Designing a minibinder for bacterial 3-hydroxyacyl-ACP dehydratase

How does a small helical protein hold on to a surface that mixes greasy side chains, charged groups and exposed backbone? Covering hydrocarbon is usually rewarded, but every polar group stripped of water needs a new partner, and every added atom needs room. That is the problem posed by this site on bacterial 3-hydroxyacyl-ACP dehydratase, an enzyme of fatty acid synthesis.

Here is the target: MNELRKAIDASATEVLPGTGTGARRYRFSPGFIGFSGHFPGNPILPAIVQIRAVLSLAEEEGGKTLRLAAVRSAKFLAPIRPDEDVSIRYRRRIDSERNLCDATLSVAGKTVAAFQLELAEGEAPR

And here is the starting binder, 82 residues long: GKTEKEFAAEFYEKFLKGDLSESLTKELAKGETVEELRKIVKEKVAKGKEEVKKAKISKFGRQVYNEILDDFLEIAFAALSN

Structure prediction before any mutation:
Amino acid sequence: MNELRKAIDASATEVLPGTGTGARRYRFSPGFIGFSGHFPGNPILPAIVQIRAVLSLAEEEGGKTLRLAAVRSAKFLAPIRPDEDVSIRYRRRIDSERNLCDATLSVAGKTVAAFQLELAEGEAPR
Amino acid sequence: GKTEKEFAAEFYEKFLKGDLSESLTKELAKGETVEELRKIVKEKVAKGKEEVKKAKISKFGRQVYNEILDDFLEIAFAALSN
Repeated sequence: MNELRKAIDASATEVLPGTGTGARRYRFSPGFIGFSGHFPGNPILPAIVQIRAVLSLAEEEGGKTLRLAAVRSAKFLAPIRPDEDVSIRYRRRIDSERNLCDATLSVAGKTVAAFQLELAEGEAPR
Repeated sequence: GKTEKEFAAEFYEKFLKGDLSESLTKELAKGETVEELRKIVKEKVAKGKEEVKKAKISKFGRQVYNEILDDFLEIAFAALSN
């Protein structure tokens, strides 16, 4: 029941292994469903998709279903367009018993988005 | 009727207007409580799901737009919990 997640995972081009850290490269084609309607004549990767991609990457590395307990910081510095080579990197850390995930998305060596997320095990409510 | 692309464009305008983080920041700047904002987000998601249900779009599109709404709800609540 996760067609968006499947489409995101299908856009992955390279997996870079790590423990407690992770990285993956993506190329979202012009036909990627996340561009549909966002926006006519000006396709930009939705913020929701960017955060979901980070969550999916963390779930795959950890082998557990995760939910987003908090967004401590989310910065969107530049748009991500079709066919750009997007690198997502994250690092997990424990801070006062909170499971945190610091993630960056970059294109051509420049950071285009950065998140500080708090993760928890289990499925999202509702 | 509307094409699926026309539906998708209106969907983002009506239910996910603007960047998620900036939209929530602007609402908080208006002095609304976290609980009021959660209610607004839930109502917006519920309305979006009704529109996806009524829309004459593909089965694949229906599934994806419902998933986008679920993700929006999770992310918005997580942003409001901080």

All the structures and binding effects that follow come from computation, and only experiments could confirm them. Each variant is made from the best design so far, the incumbent, and is judged against it.

1. The binder's Asp71, on helix 4, lies against the target's Ile48 and forms a salt bridge with its Arg52. If the binder carried Asp71Lys, would binding get stronger? No, it is predicted to weaken greatly, and the starting design stays. No reliable bound arrangement emerges. The likely reason is that lysine puts a positive charge beside the arginine, turning attraction into repulsion.

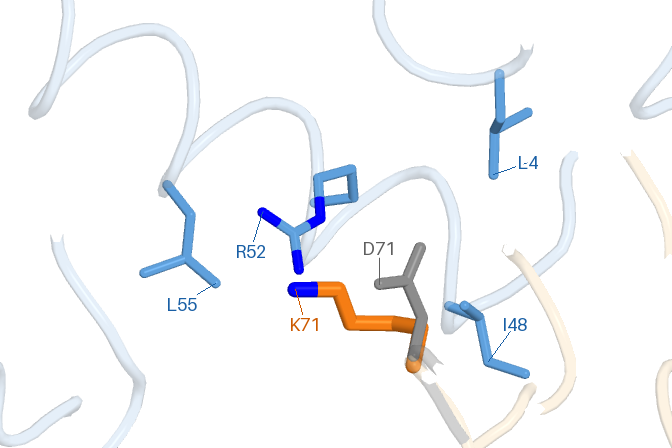
Asp71Lys laid onto the incumbent's pose, with the old side chain gray, the new one orange and target Leu4, Ile48, Arg52 and Leu55 blue. Throughout, dashed lines are the polar contacts of just the one model drawn; the description keeps to bonds found in a majority of the models.

2. Tyr12, on binder helix 1, rests on target Gly37, His38 and Pro46. Glu67, on binder helix 4, touches target Asn2, Glu3 and Leu4 and hydrogen-bonds to the backbone of the last two. Is binding impaired by Tyr12Glu+Glu67Asp? Yes, severely, in the prediction, and the binder finds no convincing placement. Losing the ring may cost packing, and the shorter acid may fall short of the backbone, but we cannot apportion the blame.

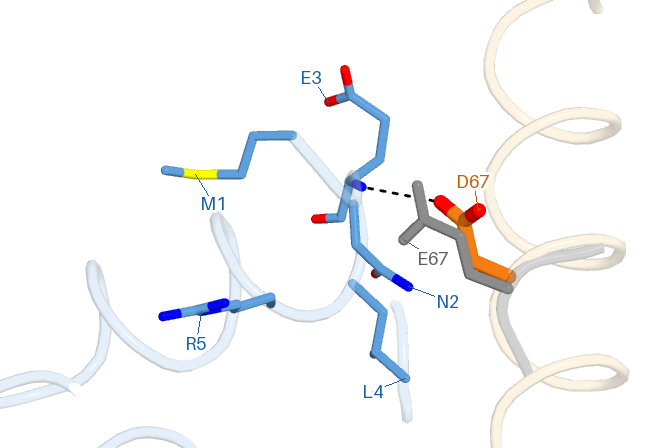
Glu67Asp beside target Met1 through Arg5.

3. Near the end of helix 4, the binder's Ser81 only grazes target Ala69. Does Ser81Asn improve binding? Yes, predicted binding improves, and this variant becomes the incumbent. Asparagine hydrogen-bonds to the backbone of Ala69, probably because its amide reaches farther than serine's hydroxyl. The gain comes even though binder Asn82 gives up its bond to the backbone of target Val71.

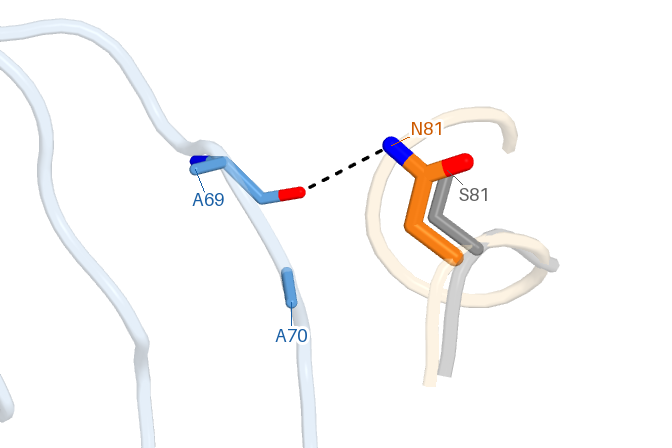
Ser81Asn with target Ala69 and Ala70.

4. Ala8, on binder helix 1, brushes target Ser36 and Gly37, while Tyr65, on binder helix 4, hydrogen-bonds to that serine. Would Ala8Val+Tyr65Pro strengthen binding? No, computed binding is far weaker, with no dependable pose. Proline removes the hydroxyl and tends to disrupt a helix, and valine may crowd the target's loop. Either could be responsible.

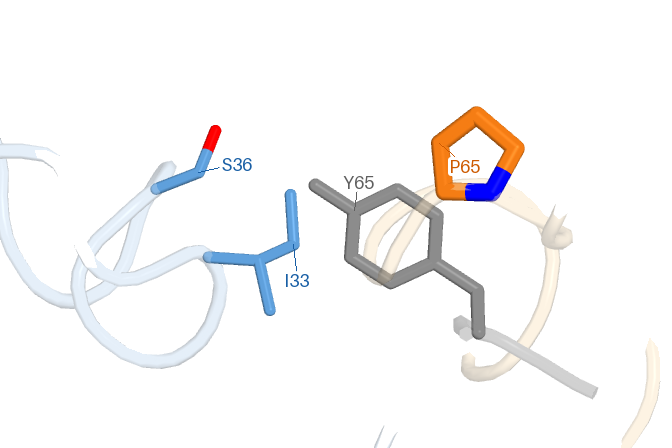
Tyr65Pro overlaid on the incumbent's pose, near target Ile33 and Ser36.

5. The binder's Val64, also on helix 4, nestles against target Ile33. Is binding impaired by Val64Asp? Yes, the predicted loss is large, and the complex can no longer be modelled with confidence. A carboxylate pressed against isoleucine would shed water without gaining a partner, which suggests that this position needs a nonpolar side chain.

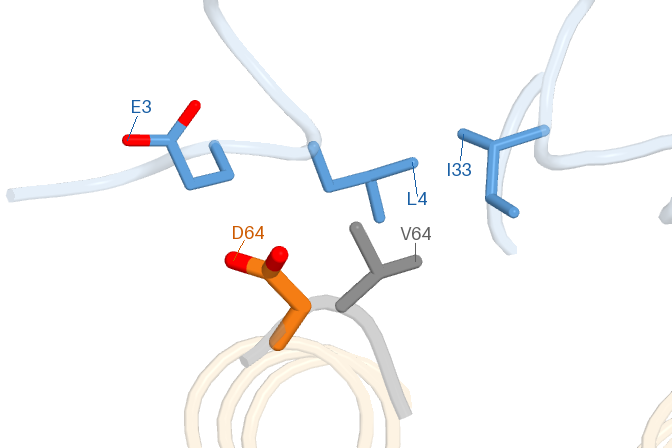
Val64Asp superimposed on the incumbent's pose, with target Glu3, Leu4 and Ile33.

6. On either side of that valine, binder Gln63 leans on target Glu3 and binder Tyr65 bonds to target Ser36. Does Gln63Phe+Tyr65Phe improve binding? No, it makes predicted binding much worse and leaves the pose uncertain. Both mutations remove polar groups facing polar target residues, a plausible cost, though the pair cannot tell us which matters more.

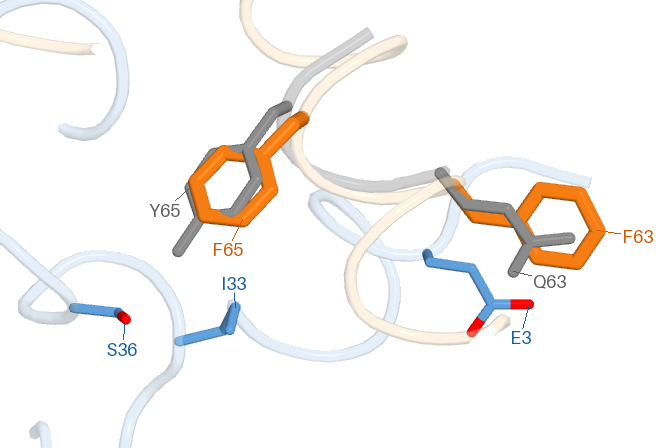
Gln63Phe+Tyr65Phe with target Glu3, Ile33 and Ser36.

7. Return to the binder's Ala8 and its light touch on target Ser36 and Gly37. With Ala8Val alone, would binding get stronger? No, it is expected to weaken sharply. Valine does press on both residues, but three binder residues on helix 4 lose packing: Phe60 with target Ile33, Glu67 with target Leu4, and Asp71 with target Ile48. The extra bulk seems to act as a wedge, buying local contact at the expense of the wider fit.

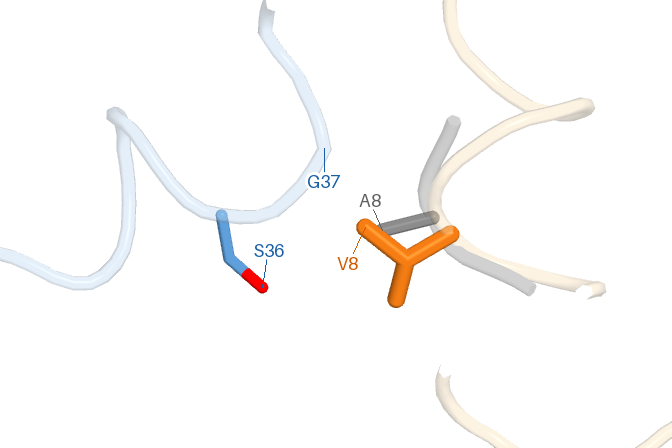
Ala8Val next to target Ser36 and Gly37.

8. Leu20, in the loop after binder helix 1, only just reaches target Ile48. Is binding impaired by Leu20Ile? No, modelled binding is preserved, though with no clear gain the incumbent stays. Isoleucine settles more fully against Ile48, so a closer contact here is apparently not enough by itself.

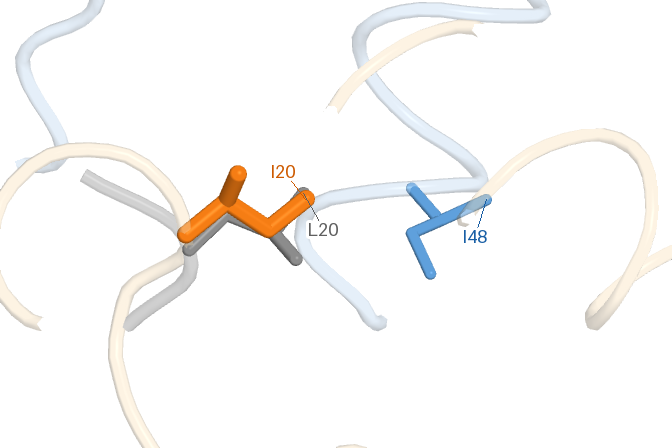
Leu20Ile with target Ile48.

9. Target Ile48, skimmed by binder Leu20, also supports Phe72 of binder helix 4. Does Leu20Pro+Phe72Tyr improve binding? Yes, by the prediction, and both mutations are carried forward. Both new side chains lie against Ile48, while binder Tyr65 loses its hydrogen bond to target Ser36. Proline may stiffen the loop in a useful shape, and tyrosine keeps the aromatic contact, but neither can claim the credit alone.

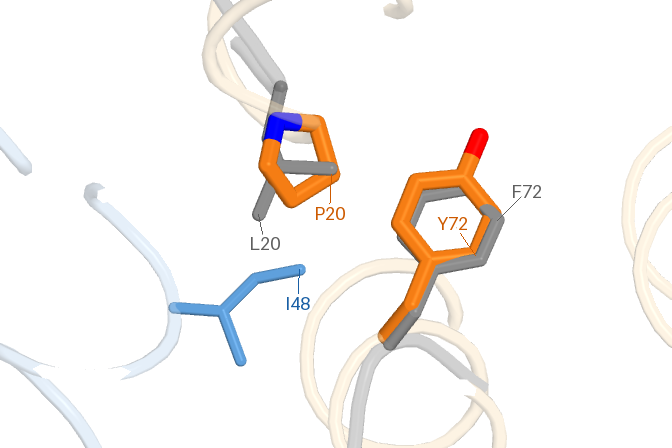
Leu20Pro+Phe72Tyr around target Ile48.

10. Glu13, on binder helix 1, makes glancing contact with target Phe39. If the binder carried Glu13Tyr, would it bind more tightly? No, computed binding stays about the same, and the mutation is not kept. The tyrosine finds no lasting partner on the target. The bond from binder Tyr65 to target Ser36 returns without evident benefit, which hints that it contributes little.

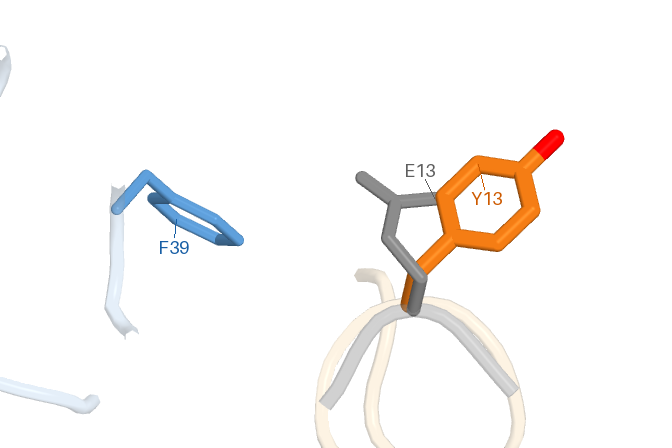
Glu13Tyr and target Phe39.

11. Toward the end of helix 4, binder Ala79 scarcely meets target Val71, and binder Asn81 holds the backbone of target Ala69. Is binding impaired by Ala79Phe+Asn81Leu? Yes, it is predicted to suffer badly. Phenylalanine gains contact with Val71, but leucine's side chain cannot hydrogen-bond and merely brushes Ala69. The lost bond, an oversized ring or both could explain the result.

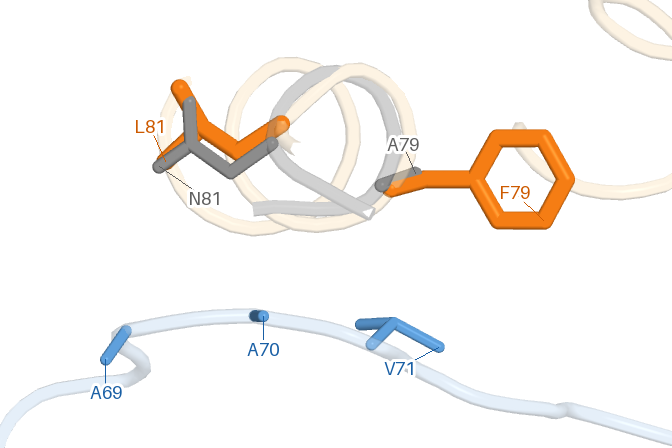
Ala79Phe+Asn81Leu with target Ala69, Ala70 and Val71.

12. In the incumbent, Ala9 of helix 1 fits against target Gly37 and Pro40. Does Ala9Leu improve binding? No, it makes predicted binding worse. Leucine meets target His38 instead, and binder Leu16 picks up target Pro46, but binder Glu67 and Asp71 lose their packing on target Leu4 and Ile48, respectively. As at binder position 8, bulk facing this loop appears to shift helix 4.

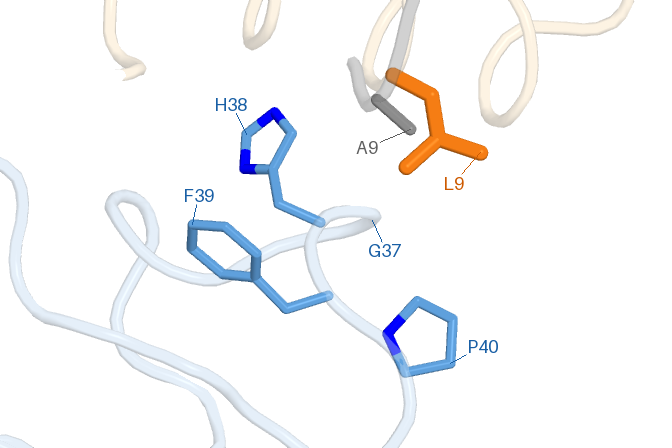
Ala9Leu beside target Gly37, His38, Phe39 and Pro40.

13. The binder's Glu67 lies along target Asn2, Glu3 and Leu4, bonding to the backbone where the target's first helix begins. Would Glu67Ile strengthen binding? No, modelled binding falls steeply, and no trustworthy pose remains. The first turn of a helix exposes backbone NH groups that need acceptors. Glutamate probably caps them, which a hydrocarbon side chain cannot do.

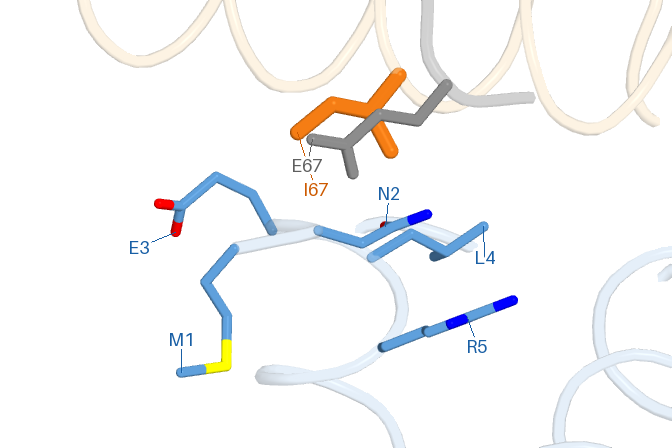
Glu67Ile near target Met1 through Arg5.

14. Ser21, on binder helix 2, sits at the edge of contact with target Ala74. Is binding impaired by Ser21Val? Not at all; it is predicted to be enhanced, and we have a new incumbent. Valine covers target Val71 and Ala74, plausibly matching this nonpolar stretch of strand better than a hydroxyl does. Binder Pro20 also reaches target Ala47, and binder Glu67 adds a bond to the backbone of target Asn2.

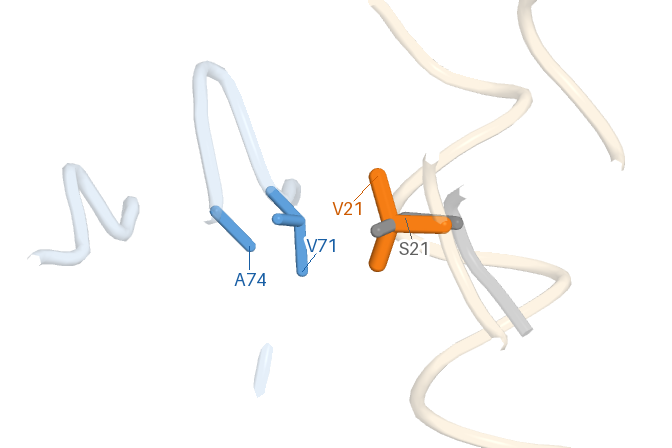
Ser21Val with target Val71 and Ala74.

15. Binder Glu67 now touches target Met1 through Leu4 and bonds to the backbone of Asn2, Glu3 and Leu4. Does Glu67Gln improve binding? No, the computed effect is roughly neutral, so glutamate stays. Glutamine still rests on Asn2 and Leu4 and keeps the bonds to Glu3 and Leu4. Reach and an accepting oxygen thus seem to matter more than charge, a reading that fits both isoleucine and the paired variant containing aspartate.

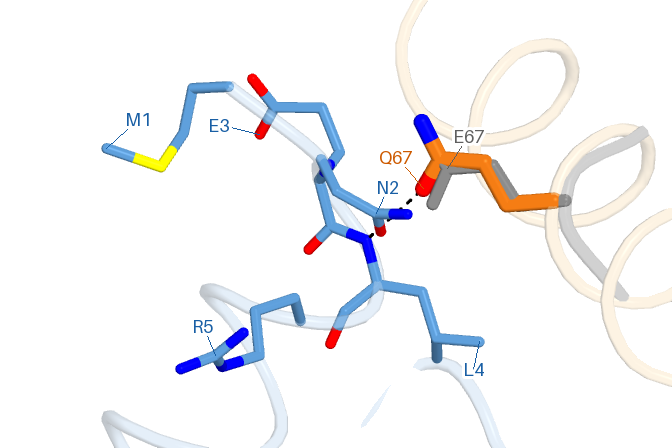
Glu67Gln alongside target Met1 through Arg5.

16. Phe60, on binder helix 4, lies over target Glu3 and Ile33, while binder Ala8 still skims target Ser36 and Gly37. If the binder carried Ala8Val+Phe60Gln, would binding get stronger? No, it is predicted to be far weaker. Valine presses on Ser36, and glutamine hardly reaches Glu3. Binder Leu16 and Asn81 gain contact with target Pro46 and Ala70, respectively, but binder Ala9 leaves target Gly37 and Pro40, and binder Tyr12 also leaves Gly37. Since Ala8Val was damaging alone, the cost of Phe60Gln remains unknown.

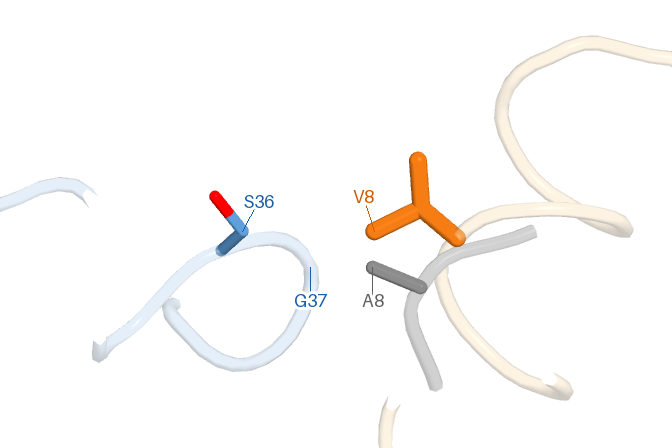
Ala8Val with target Ser36 and Gly37.

The best design overall is variant 14, which carries Leu20Pro+Ser21Val+Phe72Tyr+Ser81Asn. Its interface is confidently modelled, and it is predicted to bind far better than the starting design.

Here is its sequence: GKTEKEFAAEFYEKFLKGDPVESLTKELAKGETVEELRKIVKEKVAKGKEEVKKAKISKFGRQVYNEILDDYLEIAFAALNN

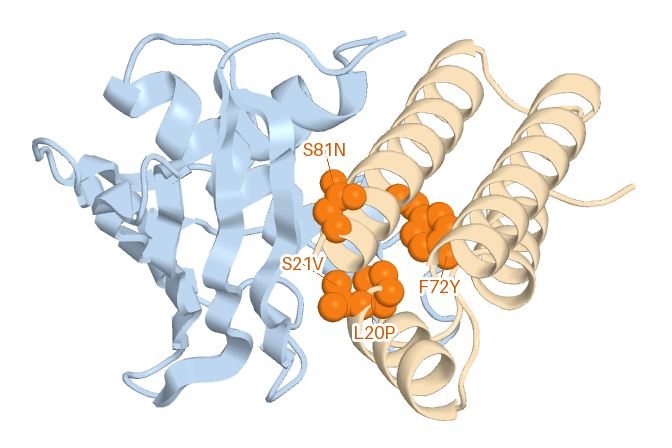
The whole final complex, with the target pale blue, the binder pale orange and the side chains that differ from the start as orange spheres.

So what does this target want from a binder? The predictions favor an interface carried by helix 4, with polar groups placed where the target offers partners. Binder Asp71 and Glu74 pair with target Arg52. Binder position 67 calls for a long hydrogen-bond acceptor, glutamate or glutamine, at the start of the target's first helix. At the far end, binder Ala78, Asn81 and Asn82 bond to the backbone of a target strand, the alanine through its own backbone.

Around these anchors, the predictions favor nonpolar contact: binder Phe60 and Val64 on target Ile33, binder Pro20, Tyr72 and Ile75 around target Ile48, and binder Val21 on target Val71 and Ala74. The proline and tyrosine are supported only as a pair, and some residues, including binder Glu74 and Ile75, only by their modelled contacts. On helix 1, the favored arrangement is small alanines at binder positions 8 and 9, with the ring of Tyr12 lying on the target's loop.

The predictions argue against a positive charge facing target Arg52, an acid against target Ile33, hydrocarbon in place of a group that bonds to the target's backbone, and extra bulk against target Ser36 through Pro40. A new contact is expected to help only when the rest of the interface can accommodate it.